# Fitting a minibinder to an MD-2-related lipid-recognition protein

How can a small protein cover a site rich in leucine, isoleucine and aromatic rings while satisfying the polar groups among them? That was the problem posed by this MD-2-related lipid-recognition domain-containing protein from Bursaphelenchus. All structures and outcomes here came from computation and interface scoring, with nothing measured experimentally.

Target sequence: MKLFLLCFLATVSAFPQNVIDDVHVLEDCAFPNNTDTKFHTYNCDDNVQIQVIDAVVLNRDTQQEIYPVDVKVPLLIKLRSKNNGDPITSNKVDVELAEFSKSWVTRKCQWNSVPTFGLLKNIDGCEFAKNCPLQSGDLDLLLPLDLSKYSKILKFLTGNKAYQLKIVMKDDKNENRPISCVMAQLKFSS

Starting binder: MSEDEKKAMLAILIIALIAAALLAGGGKSDKDDDNGNDNVVVVDINDEYVEEILDEYLEKLDS

Modelled complex:
Amino acid sequence: MKLFLLCFLATVSAFPQNVIDDVHVLEDCAFPNNTDTKFHTYNCDDNVQIQVIDAVVLNRDTQQEIYPVDVKVPLLIKLRSKNNGDPITSNKVDVELAEFSKSWVTRKCQWNSVPTFGLLKNIDGCEFAKNCPLQSGDLDLLLPLDLSKYSKILKFLTGNKAYQLKIVMKDDKNENRPISCVMAQLKFSS
Amino acid sequence: MSEDEKKAMLAILIIALIAAALLAGGGKSDKDDDNGNDNVVVVDINDEYVEEILDEYLEKLDS
Repeated sequence: MKLFLLCFLATVSAFPQNVIDDVHVLEDCAFPNNTDTKFHTYNCDDNVQIQVIDAVVLNRDTQQEIYPVDVKVPLLIKLRSKNNGDPITSNKVDVELAEFSKSWVTRKCQWNSVPTFGLLKNIDGCEFAKNCPLQSGDLDLLLPLDLSKYSKILKFLTGNKAYQLKIVMKDDKNENRPISCVMAQLKFSS
Repeated sequence: MSEDEKKAMLAILIIALIAAALLAGGGKSDKDDDNGNDNVVVVDINDEYVEEILDEYLEKLDS
């Protein structure tokens, strides 16, 4: 970030503030990568055949971009991507989940893994998302989401933390060769 | 772990499963017509698959 854009301070003189204990009392970390205001996605492997161009979350009824992500309204998620290789006839998906929070070990705000007990490894993509085959060329994907059936559970989702999803797709017909790696970092509406 | 924490973790897991479906992409599309939206694919998530994972996750949280 440019020094001029450091609306933070004219100088960096705030370091001996003894704010560590105060930050712990507040329990909140600053949002990384501007995730307080935008849905942040990027490709985590430049050497795989499927690359994400962009991703946006829309309110399905208004067709307007919505952020932070509000799971209480009907959503439409648009993912623009490209398969630069041959069609993929079968795939497995791994998902890793993290939260941006204060570590009790390091006492720093960092990405900390959320346990998934291995249940998000080797998800059968053809069966899970009925996605096979993944064609060559443009893969422009629309996911209409109505999460109302989970509303009693999703109300526990708070907007005080950024979350990170690392999503890796593998070609299970070719020795689990990685074919996509996407990082998504986001904030939920409370 | 408290009941509220279990529900928050389950909520995050639901979101993670949905995100996996976004990458997987699939479903039926009308790509050969002259309607101008040929390369758009609507993702269709397998609800039974989701529910099975969620049930198993909840069991592991209760252990």

The 63-residue binder met the target with two helices and an intervening strand. Below, changed residues always belong to the binder, and the partners they touch to the target.

## 1. D34F

Loop residue D34 had no stable partner. With phenylalanine, the design was about level with the starting lead, which stayed. The ring reached target L142, apparently to little benefit.

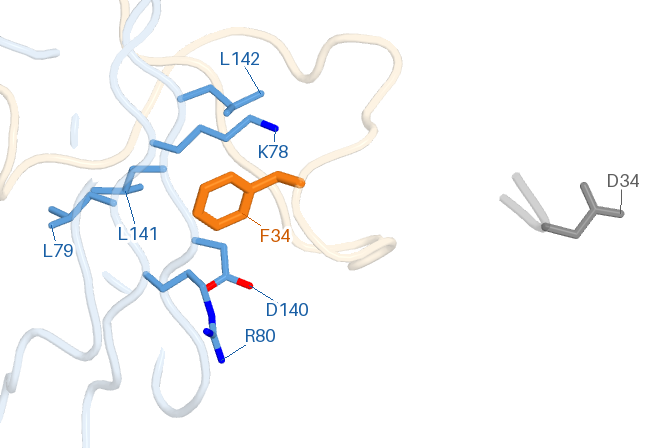
D34F near target L142, with the old binder overlaid on the new pose; old side chains are gray, new ones orange and target residues blue. Each close-up shows one of several predicted models, with close polar atoms joined by dashes; a bond that most other predictions lack is treated as absent in the text.

## 2. I12V+L22F+L23Y+D44N

In the first helix, I12 touched target L97, L157, Y163 and F188, and L22 touched I77 and L143. In the loops, L23 met I167 and V182, while D44 formed a salt bridge with K130.

The combination was inferior by the score. Both new rings reached more neighbours, and Y23 hydrogen-bonded to S180, but V12 lost F188 and the salt bridge disappeared. Crowding or the lost charge pair may have outweighed the gains.

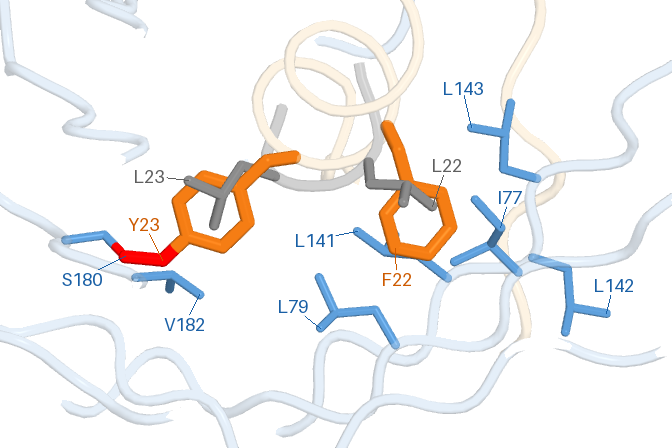
L22F+L23Y among target I77, L79, L143, S180 and V182.

## 3. I15L+V42M+N46M+V50M

First-helix I15 rested on target F188, strand residue V42 on P144, and loop N46 and second-helix V50 on F128. N46 also hydrogen-bonded to the E127 and F128 backbone.

By the score, this variant was inferior. L15 added V71 and L157, M42 added L142, and M50 added Y150. Methionine could not preserve the bond to E127, one possible cost among several changes.

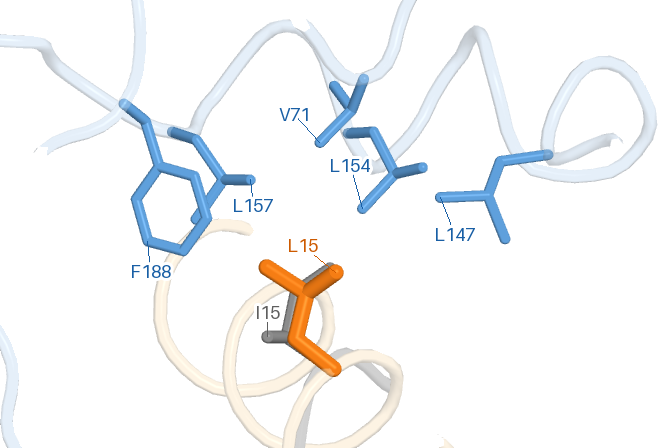
I15L beside target V71, L157 and F188.

## 4. K7V+A11P+I12E+N39H

Along the first helix, K7 touched target F156, A11 touched I153, L154 and L157, and I12 occupied its hydrophobic pocket. Loop N39 grazed D138 and D140.

The result was inferior to the current lead. E12 hydrogen-bonded to Y163 but lost L157 and F188, while H39 gained a backbone bond to D140. A charge among oily residues and a helix-disrupting proline were both plausible liabilities.

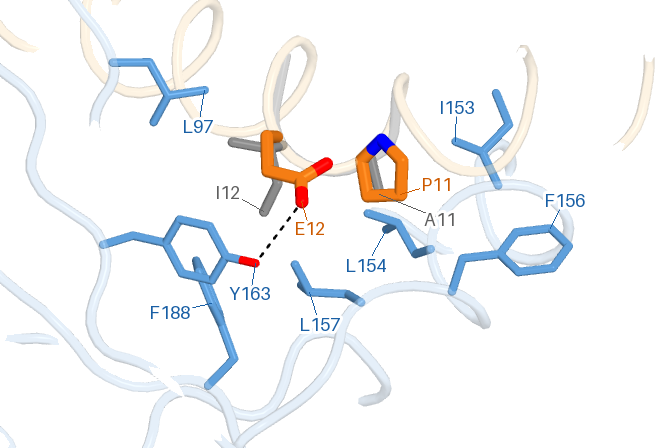
A11P+I12E near target L97, I153, L157 and Y163.

## 5. I12V

Now I12, against target L97, L157, Y163 and F188, was shortened on its own. The score hardly moved, and the lead stayed. Valine kept only L97 and Y163, suggesting that the pocket tolerated a smaller hydrophobe and that the other changes accounted for step 2.

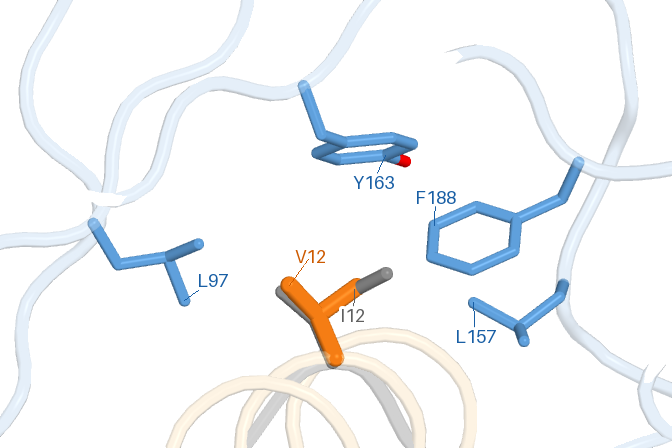
I12V amid target L97, L157, Y163 and F188.

## 6. D4Y

D4, early in the first helix, lay against target F156. Tyrosine proved comparable by the score and was not kept. It touched the same residue, so a second ring seemed to offer little here.

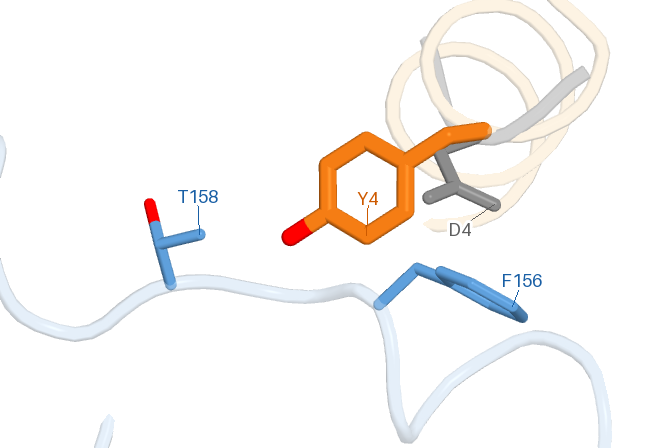
D4Y near target F156 and T158.

## 7. L10F+A11S+I45L+N46D

Helical L10 and A11 shared target I153, with A11 also meeting L154 and L157. In the loop, I45 touched L143, and N46 bonded to the E127 and F128 backbone.

This set was inferior by the score. F10 retained I153, S11 hydrogen-bonded to its backbone, and L45 moved to F128. D46 paired with K130, but lost the E127 bond, and binder D44 lost its own bridge. The new polar contacts may simply have failed to repay those losses.

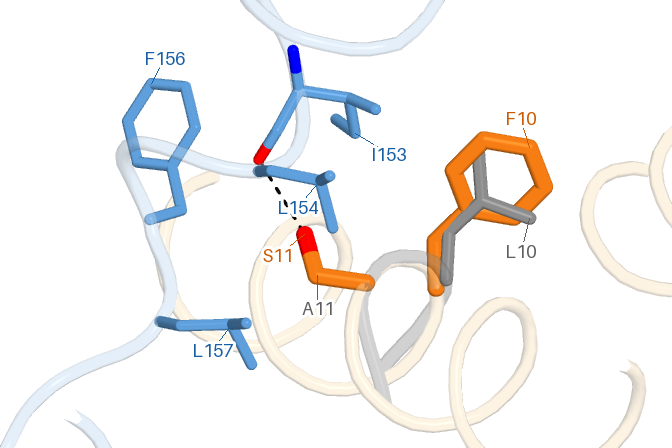
L10F+A11S facing target I153, L154, F156 and L157.

## 8. V41F

Strand residue V41 touched target L141 and made backbone bonds with D140 and L142. The change left the score essentially unaltered, and valine stayed. Phenylalanine added L139 and preserved the bonds, which probably mattered more than side-chain size.

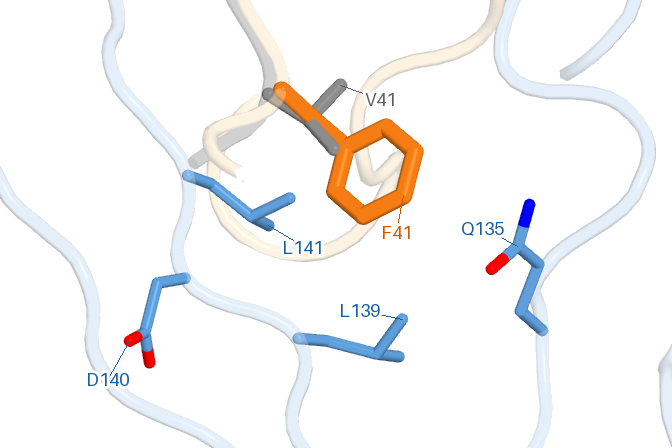
V41F beside target L139, D140 and L141.

## 9. D47F

In the second helix, D47 only brushed target K149. Its replacement was superior by the score and became the current lead. F47 lay against Y150, although binder L54 lost that contact. Trading a scarcely used charge for aromatic packing likely explained the gain.

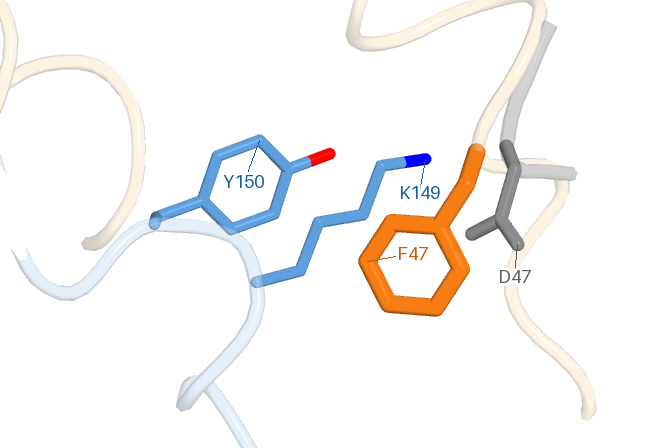
D47F next to target K149 and Y150.

## 10. I53V

Further along that helix, I53 skimmed target L119 and L120. Valine was superior by the score and was carried forward. It only grazed L119; elsewhere, binder I45 gained F128, while N46 and Y49 each lost a hydrogen bond to the target backbone. These contacts did not readily explain the improvement.

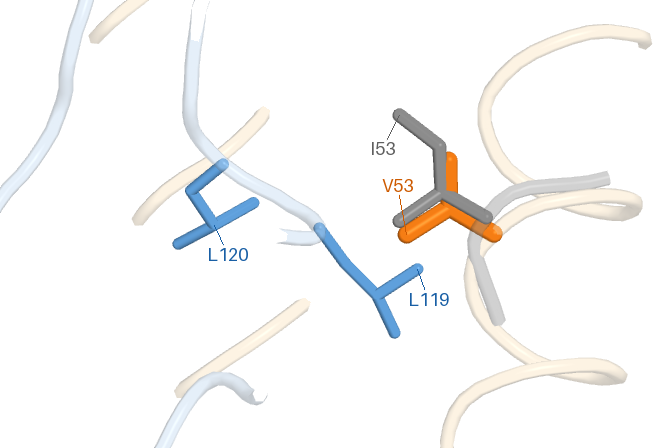
I53V near target L119 and L120.

## 11. I12L+A24Q+E51D+K60L

I12 sat in its pocket, and the backbone of loop residue A24 bonded to target N131. In the second helix, E51 hydrogen-bonded to Y150 and K60 touched F117.

The score rated this combination superior, making it the current lead. L12 retained L157 and Y163. Q24 kept the backbone bond, hydrogen-bonded to N91, and met G125 and A129. D51 added a salt bridge to K149, and L60 added L119. Better polar pairing and hydrophobic coverage may both have helped, but no change could be credited alone.

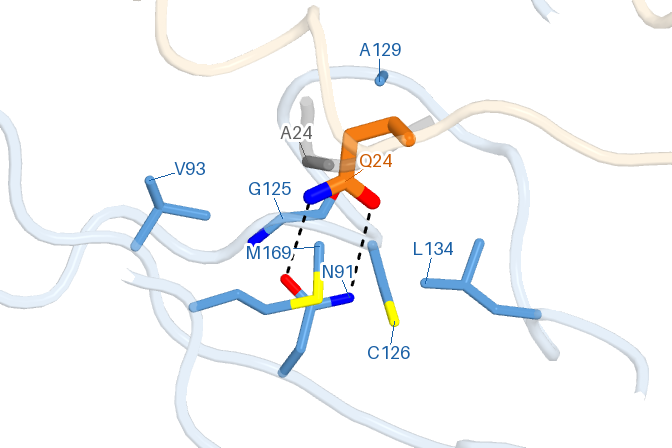
A24Q among target N91, G125 and A129.

## 12. K7D

K7 still leaned on target F156. Reversing its charge gave a design inferior by the score. Aspartate also touched F156, while binder M9 lost P115. Lysine's long hydrocarbon stem perhaps suited the ring better, though the contacts left the cause uncertain.

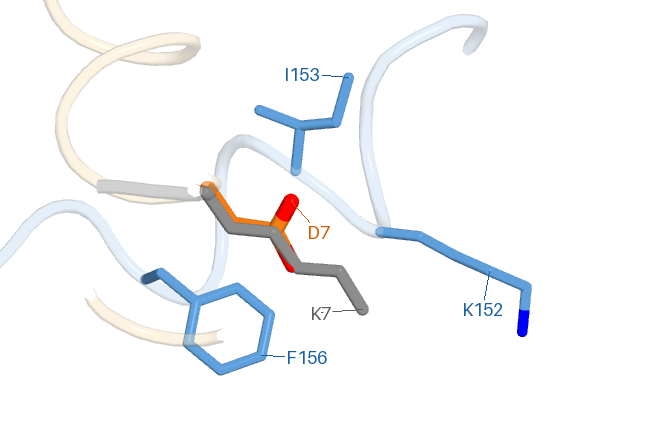
K7D near target K152, I153 and F156.

## 13. I15V+V40E+I45V+Y57R

I15 touched target L157 and F188, loop V40 touched L142, and I45 touched F128 and L143. Second-helix Y57 covered T116, F117 and L119 and hydrogen-bonded to the P115 backbone.

This variant was far inferior by the score. E40 paired with K78 and V45 added L145, but V15 lost L157. R57 bonded to the L119 and K121 backbone, abandoning P115, T116 and F117. Losing the tyrosine was a plausible cause, though it was never tested separately.

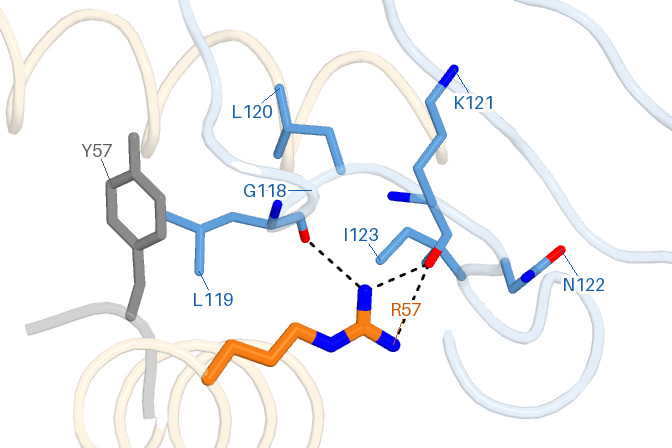
Y57R near target L119 and K121, with the old binder overlaid on the new pose.

## 14. D34F

D34, still without a stable partner, was changed again in the newer lead. The two designs were about equal by the score, so aspartate remained. This time the ring found no lasting contact either, suggesting a peripheral position.

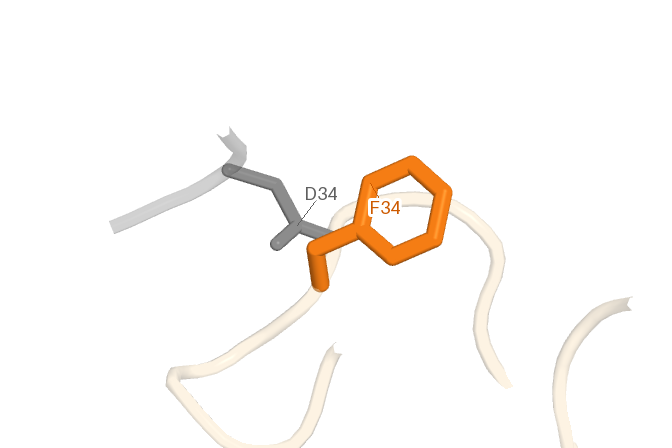
D34F with the old binder overlaid on the new pose and no target residue close enough to draw.

## 15. L12T

L12 nestled against target L157 and Y163. Threonine was inferior by the score. It touched L97 and Y163, just as the tolerated valine had in an earlier lead, so its hydroxyl seemed a likelier problem than its size.

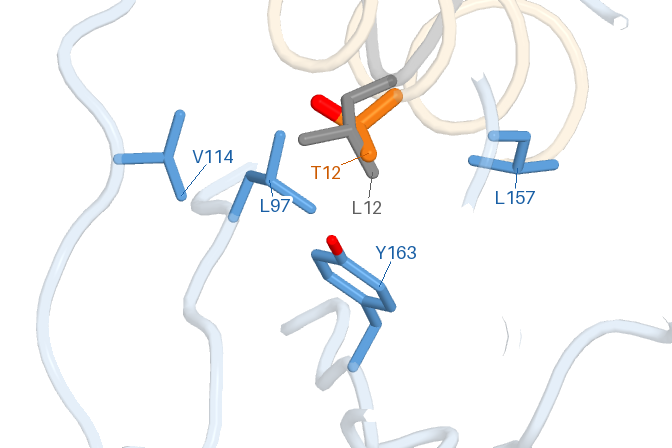
L12T amid target L97, V114, L157 and Y163.

## 16. G27K

Loop residue G27 lightly touched target Q135, D138 and L139. Lysine made no appreciable difference to the score and was dropped. It rested on Q135 without forming a salt bridge to D138, which may explain the indifference.

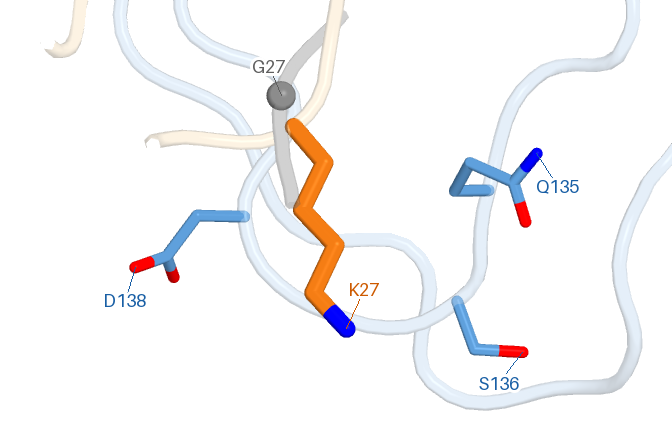
G27K near target Q135, S136 and D138.

## What this target wants

The best design emerged from step 11 and carried I12L+A24Q+D47F+E51D+I53V+K60L. It was far superior to the start by the score, with a confidently predicted interface.

Final binder: MSEDEKKAMLALLIIALIAAALLQGGGKSDKDDDNGNDNVVVVDINFEYVDEVLDEYLELLDS

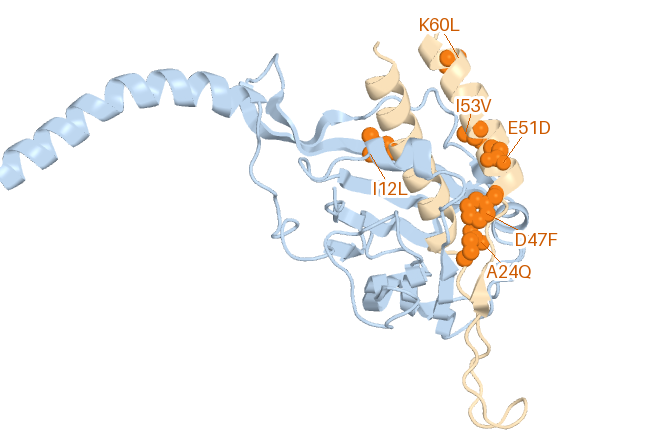
The final complex, with the target pale blue, the binder pale orange and side chains differing from the start as orange spheres.

The predictions favored a largely hydrophobic first helix, with binder A11, L12 and I15 against the target's I153, L157, Y163 and F188 patch, and L22 and L23 near target I167. Position 12 accepted aliphatic side chains, and lysine was preferred to aspartate at 7. Binder V41 and V43 held the strand to target L142 through backbone bonds.

In the second helix, the predictions favored an aromatic ring at 47 against target Y150 and the smaller valine at 53. Binder Q24, D51 and L60 were supported as a group with L12, matching target N91, K149 and F117 with amide, acid and hydrocarbon respectively.

The predictions argued against polar residues at 12 and, less certainly, against proline at 11, removing Y57, or disturbing the polar contacts of D44 and N46. Extra bulk at 4, 27, 34 or 41 brought no predicted benefit.